# A helical minibinder against a MarR-type protein

The target is an HTH MarR-type domain-containing protein, from a family of helix-turn-helix proteins best known as bacterial transcription regulators. Its site is a largely hydrophobic surface built from several helices, bordered by charged side chains and a short loop. The binder has 63 residues, arranged as two helices and a C-terminal tail.

Target sequence: MESRDDLLKLENQLCFALVTAARNVVSIYRPVLDPLGLTHPQYLVMLALWEQSPRSLGELADELAMEPATLSPLVKRLEAQGRVSRTRRADDERVLDIALTADGMSLRARALEVPGQIMARVGMDAAQLAALRDGLAPFAGRRPD

Starting binder sequence: SAEESLKQALRWLREMLRFLKEQLRKSSDPEERRAIRKMIRMTQEFIQVVLMLLYQFFGTASH

The two are predicted to dock like this:
């Protein structure tokens, strides 16, 4: 009755559930980020830059696990909004550096409210948080319980 | 801690992503390539959510 195909189906169902949960988390961010003028990928770029700026496009792409072709238009939009600048590195023109502008730095203060707004919308209890932790366990190298 | 668990998951997911990209480079079969690209996308989505959680709630996502 139990087969390798049945076990593989269970693993696929778990992976699907994890992807669905991740996408649901992203959807909770949308109404919180809209007043800031940011999509969730743009917000992730800003988060990385608020932690350390400047950073090369390549470094951002690698850290954020984004393809350069996906990241480049996001950065161009942020630049058009006056939040970042793009500059070729003087000693290596193959490197494109992305830096916060003054407006991009000032946006951080408004973004400090985002975590609280997300938590208020999530409303997760201890069981829901434990389920999320357990769904991530195969990727953390730990077994649930 | 939750922070340590997320950092461990991030390291594993980055290793998986590197492995999948190498397998894509070696593959010439269109069906296999399509399956590998799907797994890459799923892995990237996990990484991005883990990073958002680390940046948001712990401020220690960059390494």
């Amino acid at each position: 009755m139990e087969s390798r195909d049945d076990l593989l189906k269970l693993e696929n169902q778990l992976c699907f559930a994890l992807v669905t949960a991740a996408r649901n988390v992203v959807s909770i961010y949308r109404p919180v980020l809209d007043p800031l003028g940011l999509t969730h990928p743009q917000y992730l770029v800003m988060l990385a830059l608020w932690e350390q700026s400047p950073r090369s496009l390549g470094e951002l792409a690698d850290e954020l696990a984004m393809e350069p072709a996906t990241l480049s238009p996001l950065v161009k939009r942020l630049e058009a909004q006056g939040r970042v600048s793009r500059t070729r590195r003087a000693d290596d023109e193959r490197v494109l550096d992305i830096a916060l502008t003054a407006d991009g730095m000032s946006l951080r203060a408004r973004a400090l409210e985002v975590p609280g707004q997300i938590m208020a919308r999530v409303g997760m209890d201890a069981a829901q948080l434990a389920a999320l932790r357990d769904g991530l366990a195969p990727f953390a190298g730990r077994r649930p319980d | 801690s939750a922070e340590e668990s997320l950092k461990q998951a991030l390291r594993w997911l980055r290793e998986m992503l590197r492995f999948l990209k190498e397998q894509l480079r070696k593959s010439s079969d269109p069906e296999e390539r399509r399956a590998i690209r799907k797994m890459i996308r799923m892995t990237q989505e996990f990484i991005q959510v883990v990073l958002m959680l680390l940046y948001q709630f712990f401020g220690t996502a960059s390494h």

The structures and binding effects described here, however plausible, are computed rather than measured. Each trial modifies the baseline, meaning the best design so far, and is compared with it.

## The end of the second helix and the tail

Trial 1 combines Y55Q and F57I, near the end of the binder's second helix, and is predicted to bind worse. In the baseline, binder Tyr55 lies against target Leu44, Leu47, Ala48 and Glu51 and hydrogen-bonds to Glu63, while binder Phe57 rests on target Met119. The variant cannot be placed reliably. Removing two aromatic rings plausibly costs hydrophobic contact, although their separate effects are unknown.

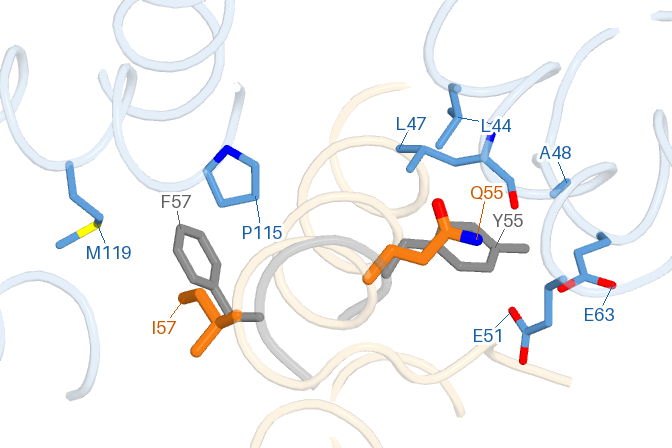
Y55Q and F57I overlaid on the baseline pose, with old side chains gray, new ones orange and target residues, including Leu44, Leu47, Glu63 and Met119, blue. Throughout, dashed lines are the polar contacts of just the one model drawn; the text goes by what most predictions agree on, which may be fewer bonds.

Trial 2 pairs L17M in the first helix with L51E in the second, and is expected to reduce affinity. Binder Leu17 only grazes target Ala65, whereas binder Leu51 sits against target Leu64. No dependable arrangement emerges for the variant. A carboxylate facing a leucine seems the likelier liability, but the trial does not separate the substitutions.

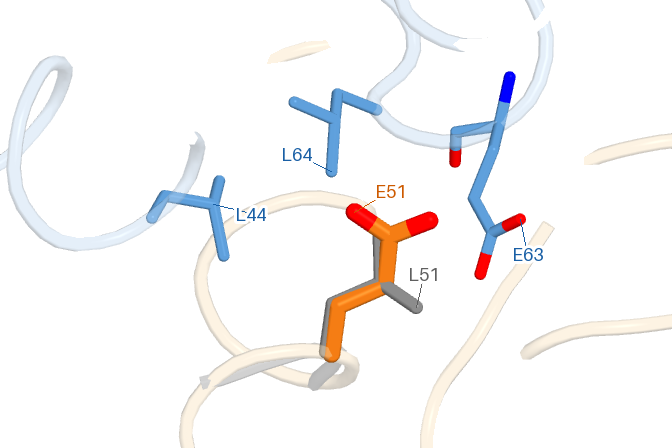
L51E overlaid on the baseline pose, beside target Leu44, Glu63 and Leu64.

With M52R, trial 3 is also predicted to bind worse. Binder Met52, on the second helix, lies against target Tyr29, a common pairing of a flexible thioether with an aromatic ring. Where the variant would sit is uncertain, but arginine's length and charge are probably hard to accommodate here.

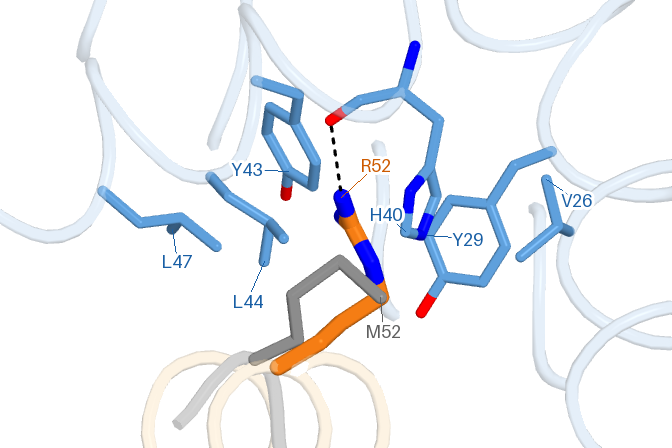
M52R among target Tyr29, His40, Tyr43 and Leu44.

Trial 4 makes Q56I in the second helix and A61K in the tail, and the pair is expected to reduce affinity. Binder Gln56 contacts target Tyr29, Tyr43 and Pro115, with a hydrogen bond to Tyr43 that an isoleucine side chain cannot make. Binder Ala61 scarcely reaches target Glu63. The variant's placement is unreliable, and either substitution could be responsible.

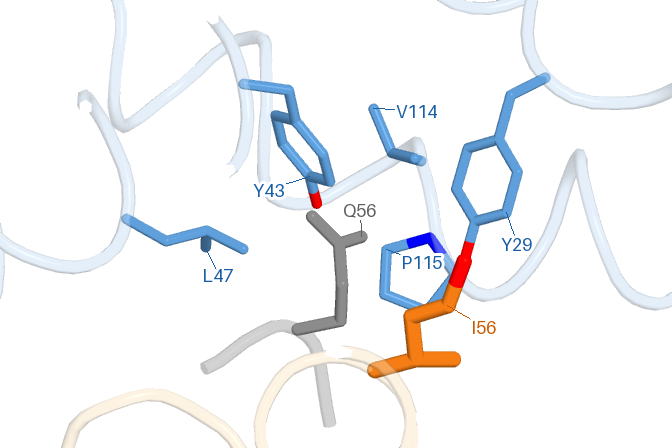
Q56I near target Tyr29, Tyr43 and Pro115.

Trial 5, A61L alone, is predicted to bind far better. Where alanine offers almost no contact, binder Leu61 nestles against target Leu47, Ala48 and Glu51, and its backbone hydrogen-bonds to Glu51. The larger nonpolar side chain appears to anchor the tail on a patch that a methyl group cannot cover.

The binder also shifts. Its Phe46, Val49 and Met52 gain contact with target Ala22, Val25 and His40, respectively, while its Met42 leaves target Cys15 and Val19. A61L is carried forward into the baseline.

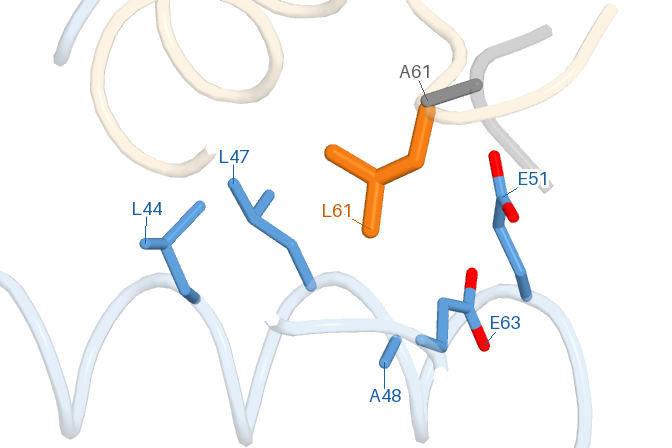
A61L with target Leu47, Ala48, Glu51 and Glu63.

## The glutamines of the second helix

In trial 6, Q44H is expected to reduce affinity greatly. Binder Gln44 addresses the target's loop, touching Ala65 and hydrogen-bonding to Glu67. The histidine variant has no well-defined binding mode. A rigid ring may be unable to put a hydrogen-bond donor where the flexible amide does.

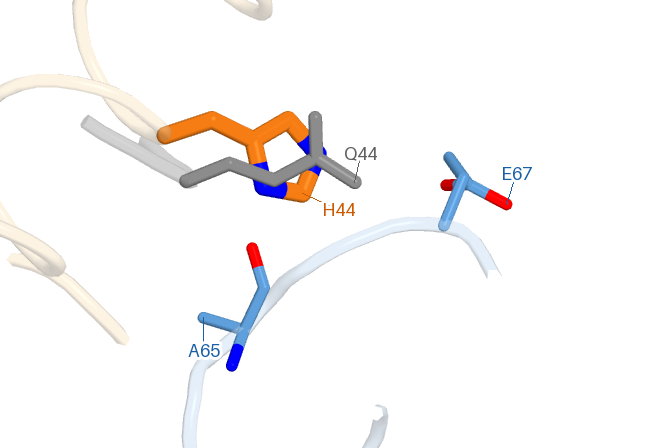
Q44H beside target Ala65 and Glu67.

Trial 7 introduces Q56V and is predicted to bind worse. In the current baseline, binder Gln56 hydrogen-bonds to target Tyr29 and the backbone of Pro115, and lies against Pro115 and Ile118. Valine, in a shifted pose, touches target Tyr43, Leu47 and Pro115 but makes neither bond. The new nonpolar contacts apparently do not repay the lost polar ones.

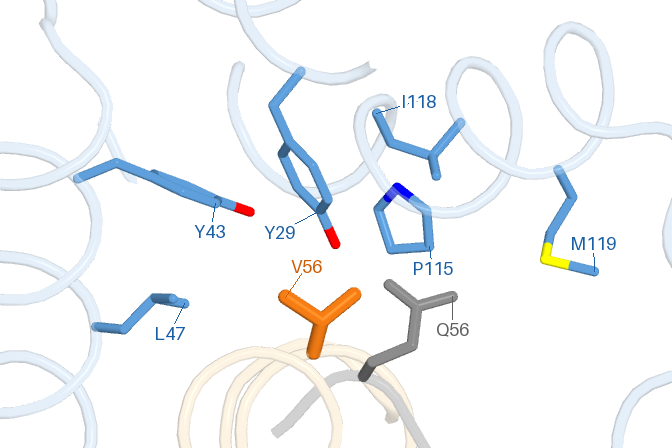
Q56V among target Tyr29, Tyr43, Leu47, Pro115 and Ile118.

The Q48N variant of trial 8 is predicted to bind far worse. Binder Gln48 contacts target Leu44 and Met66 and hydrogen-bonds to the backbone of Ala65. Asparagine keeps the amide but is one methylene shorter, and the variant cannot be positioned with confidence. Reach probably matters here, since a backbone partner has little freedom to move toward a shorter side chain.

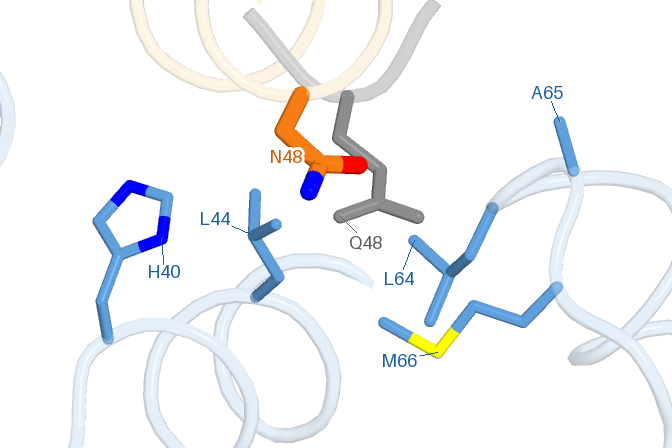
Q48N with target Leu44, Ala65 and Met66.

Trial 9, Q56R, is expected to reduce affinity sharply. The modelled complex is too uncertain to show what replaces the glutamine's bonds to target Tyr29 and Pro115. Arginine can donate hydrogen bonds, but its long, charged side chain probably suits the nonpolar surroundings of target Pro115 and Ile118 poorly.

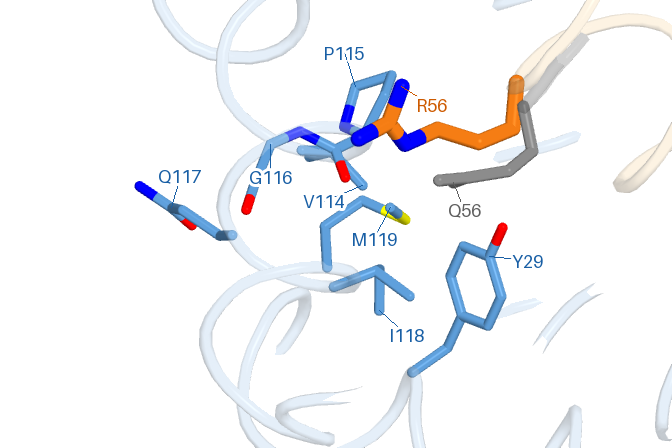
Q56R overlaid on the baseline pose, near target Tyr29, Pro115, Ile118 and Met119.

Q56H, in trial 10, gives a design predicted to bind worse. The binder shifts, and histidine touches target Tyr29 and Pro115 but hydrogen-bonds to Tyr43 instead of to either of them. Taken together, the variants at binder position 56 suggest a preference for glutamine's combination of length, flexibility and a neutral amide.

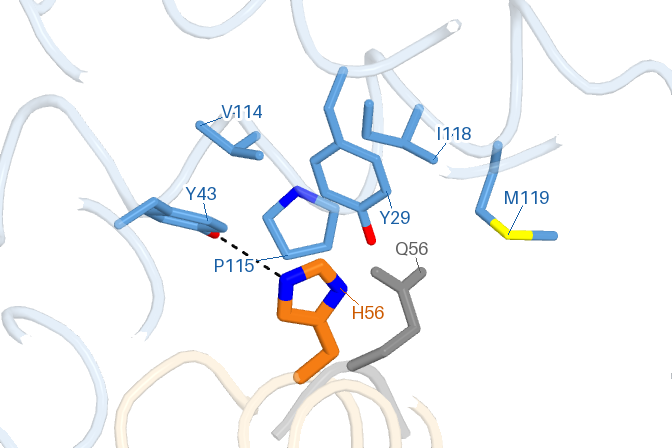
Q56H among target Tyr29, Tyr43 and Pro115.

## The edges of the interface

Trial 11 places W12E in the first helix and is expected to enhance affinity. Binder Trp12 lies against target Arg142, whereas the glutamate only brushes target Phe139 and Ala140, so the local contacts do not explain the gain. The accompanying shift may contribute: binder Phe46 exchanges target Val19 and Ala22 for Leu136, and binder Gln48 gains a hydrogen bond to the backbone of target Leu64, although binder Gln56 loses its bond to target Pro115. W12E joins A61L in the baseline.

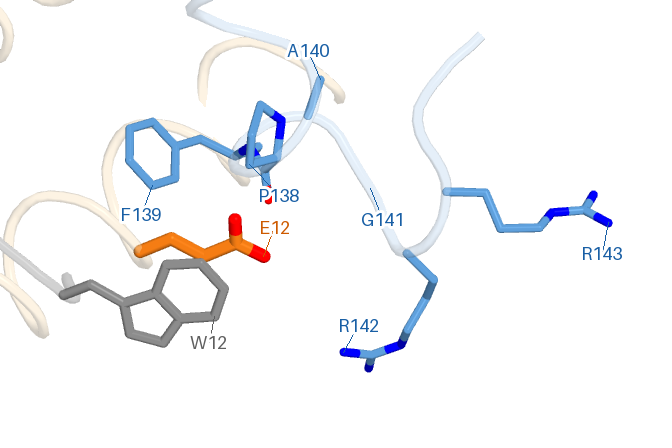
W12E beside target Phe139, Ala140 and Arg142.

In trial 12, I36Y leaves predicted affinity about the same. Binder Ile36, early in the second helix, touches target Leu7, while tyrosine finds no lasting partner. That peripheral contact seems to contribute little, and the baseline keeps isoleucine.

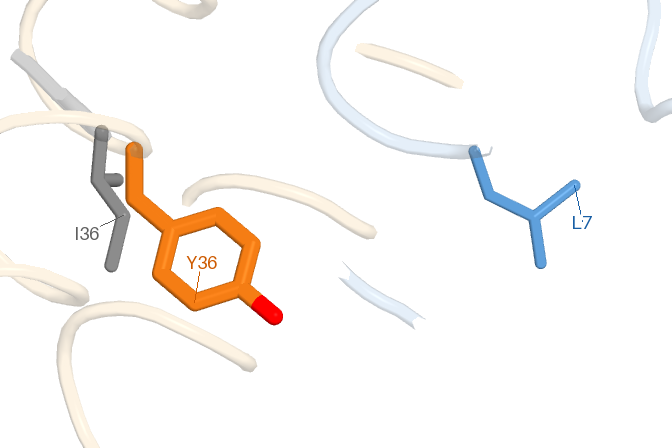
I36Y near target Leu7.

Trial 13 changes the tail with T60E and is predicted to bind worse. Binder Thr60 touches target Trp50 and Glu51, and its hydroxyl hydrogen-bonds to Arg108. Glutamate retains the backbone's bonds to target Glu51 and Arg108, but loses the side-chain bond and the tryptophan contact. It also brings a negative charge close to Glu51, and repulsion probably adds to the cost.

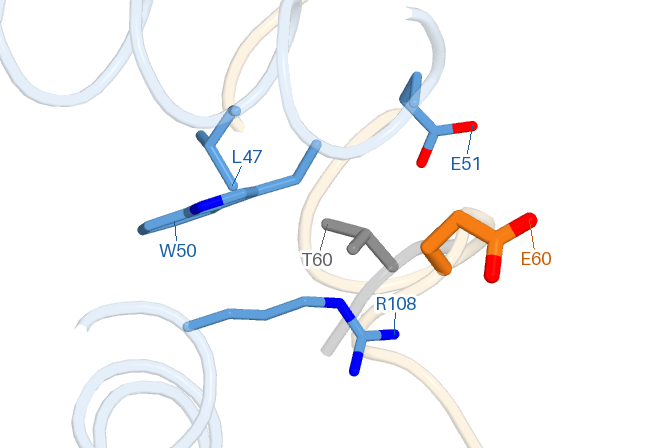
T60E with target Trp50, Glu51 and Arg108.

E32Q, in trial 14, is expected to leave affinity essentially unchanged. Binder Glu32, at the start of the second helix, makes only glancing contact with target Arg4 and Leu7, and glutamine makes none that persists. The pose shifts and trades contacts elsewhere, but the charge appears dispensable in this baseline. The substitution is not retained.

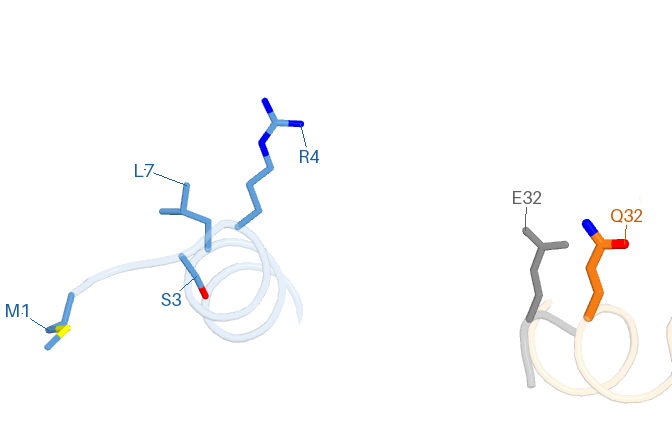
E32Q near target Arg4 and Leu7.

## The central face and its flanks

Trial 15 combines M16R in the first helix with F46V in the second, and is predicted to bind better. Binder Met16 touches target Phe139, whereas the arginine forms a salt bridge with target Glu11. Binder Phe46 contacts target Leu18, Leu132, Leu136 and Phe139, whereas the smaller valine settles against Leu18 and Val19.

As the binder shifts, its Glu32 gains a salt bridge with target Arg4 and its Met42 meets target Phe16. Better charge pairing, an easier fit along this target helix, or both could account for the gain, so neither substitution takes the credit alone. Both enter the baseline.

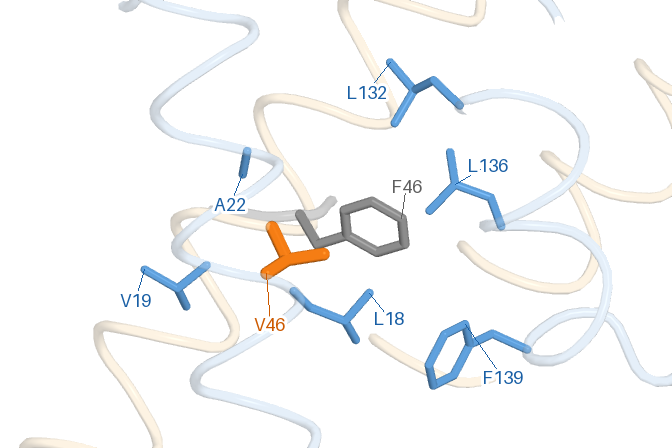
F46V among target Leu18, Val19, Leu132, Leu136 and Phe139.

In trial 16, M52E is expected to reduce affinity. Binder Met52 now lies among target Tyr29, His40 and Leu44. Glutamate hydrogen-bonds to the first two but loses Leu44, and the pose moves. The new bonds may not offset the cost of taking a carboxylate out of water. Together with M52R, this suggests that the position prefers a nonpolar side chain to either charge.

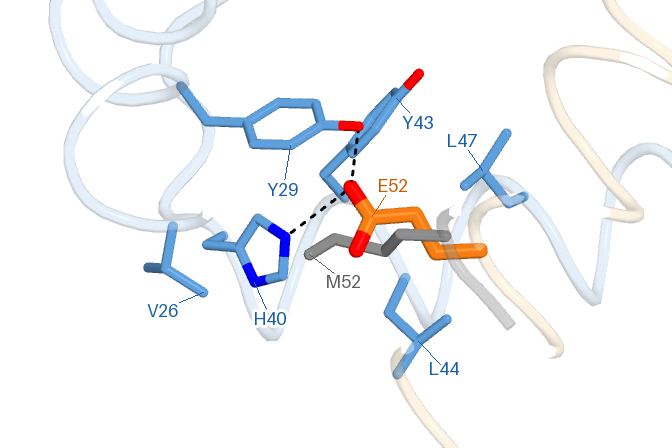
M52E with target Tyr29, His40 and Leu44.

Trial 17, L51N, is predicted to bind far worse. Asparagine exchanges the leucine's contact with target Leu64 for a hydrogen bond to the backbone of target Glu63. The binder moves, and its Lys21 loses a salt bridge with target Glu67. Hydrophobic contact at binder position 51 seems to help hold the helix beside the target's loop, a reading that also fits the trial containing L51E.

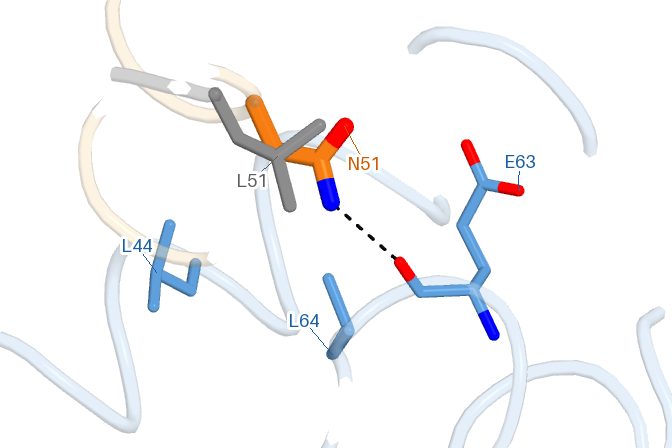
L51N beside target Leu44, Glu63 and Leu64.

Trial 18 joins Q8L in the first helix with Y55L in the second, and is predicted to bind about as well as the baseline. Binder Gln8 rests on target Ala140, while its replacement only skims target Arg133. Binder Tyr55 now contacts target Leu47 and Pro115, and leucine there contacts Leu47 and Glu51. An aliphatic side chain may thus serve in place of the ring, although the two substitutions could offset each other. Neither is kept.

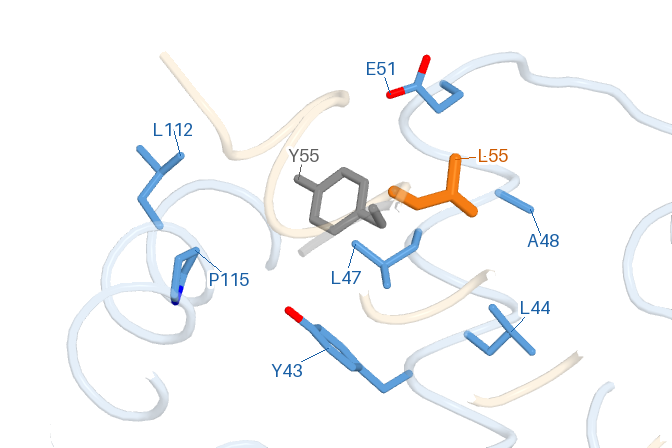
Y55L among target Leu47, Glu51 and Pro115.

Trial 19 applies Q44H to the current baseline, and a large reduction in affinity is expected. Histidine remains against target Ala65 and Glu67 but lacks the glutamine's hydrogen bond to Glu67. This supports the inference from trial 6 that the position needs a precisely placed donor, and that filling the space is not enough.

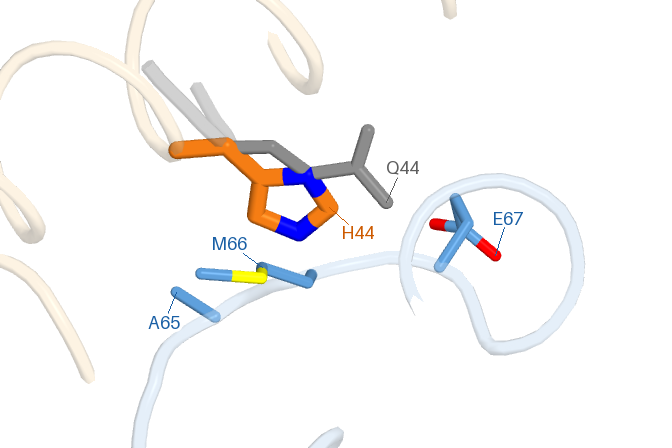
Q44H with target Ala65, Met66 and Glu67.

## The interface as a whole

The best design is that of trial 15, carrying W12E, M16R, F46V and A61L. It is predicted to bind far better than the starting design, and its interface is modelled with confidence.

Final binder sequence: SAEESLKQALRELRERLRFLKEQLRKSSDPEERRAIRKMIRMTQEVIQVVLMLLYQFFGTLSH

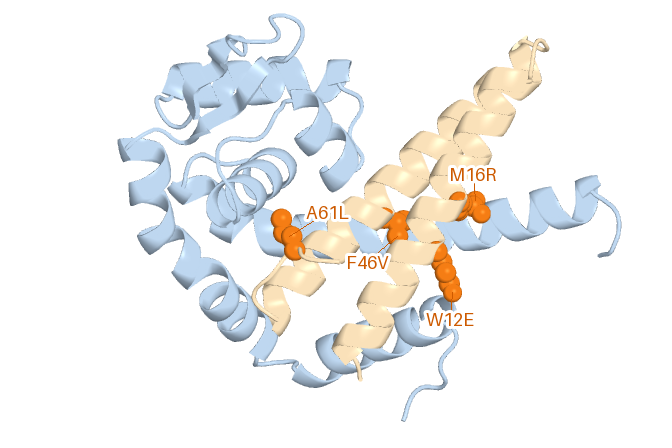
The whole final complex, with the target pale blue, the binder pale orange and the side chains changed by W12E, M16R, F46V and A61L as orange spheres.

The predictions favor a binder whose second helix presents a nonpolar face, with Leu51 against target Leu64 and Met52 among target Tyr29, His40 and Leu44. Binder Met42, Val46 and Val49 extend that face along the target helix from Cys15 to Val25. In the tail, a leucine at position 61 that reaches target Leu47 and Ala48 gives the largest predicted gain.

The favored polar contacts come from the binder's glutamines: Gln44 to target Glu67, Gln48 to the backbone of target Ala65, and Gln56 to target Tyr29 and the backbone of Pro115. On the first helix, the predictions prefer glutamate to tryptophan at position 12, and favor Arg16 opposite target Glu11 when it comes with binder Val46. Binder positions 32 and 36 appear tolerant in the baseline where they are tested.

The predictions argue against shortening or reshaping those glutamines, placing a polar side chain at binder position 51 or a charged one at 52, and setting an acid at position 60 beside target Glu51.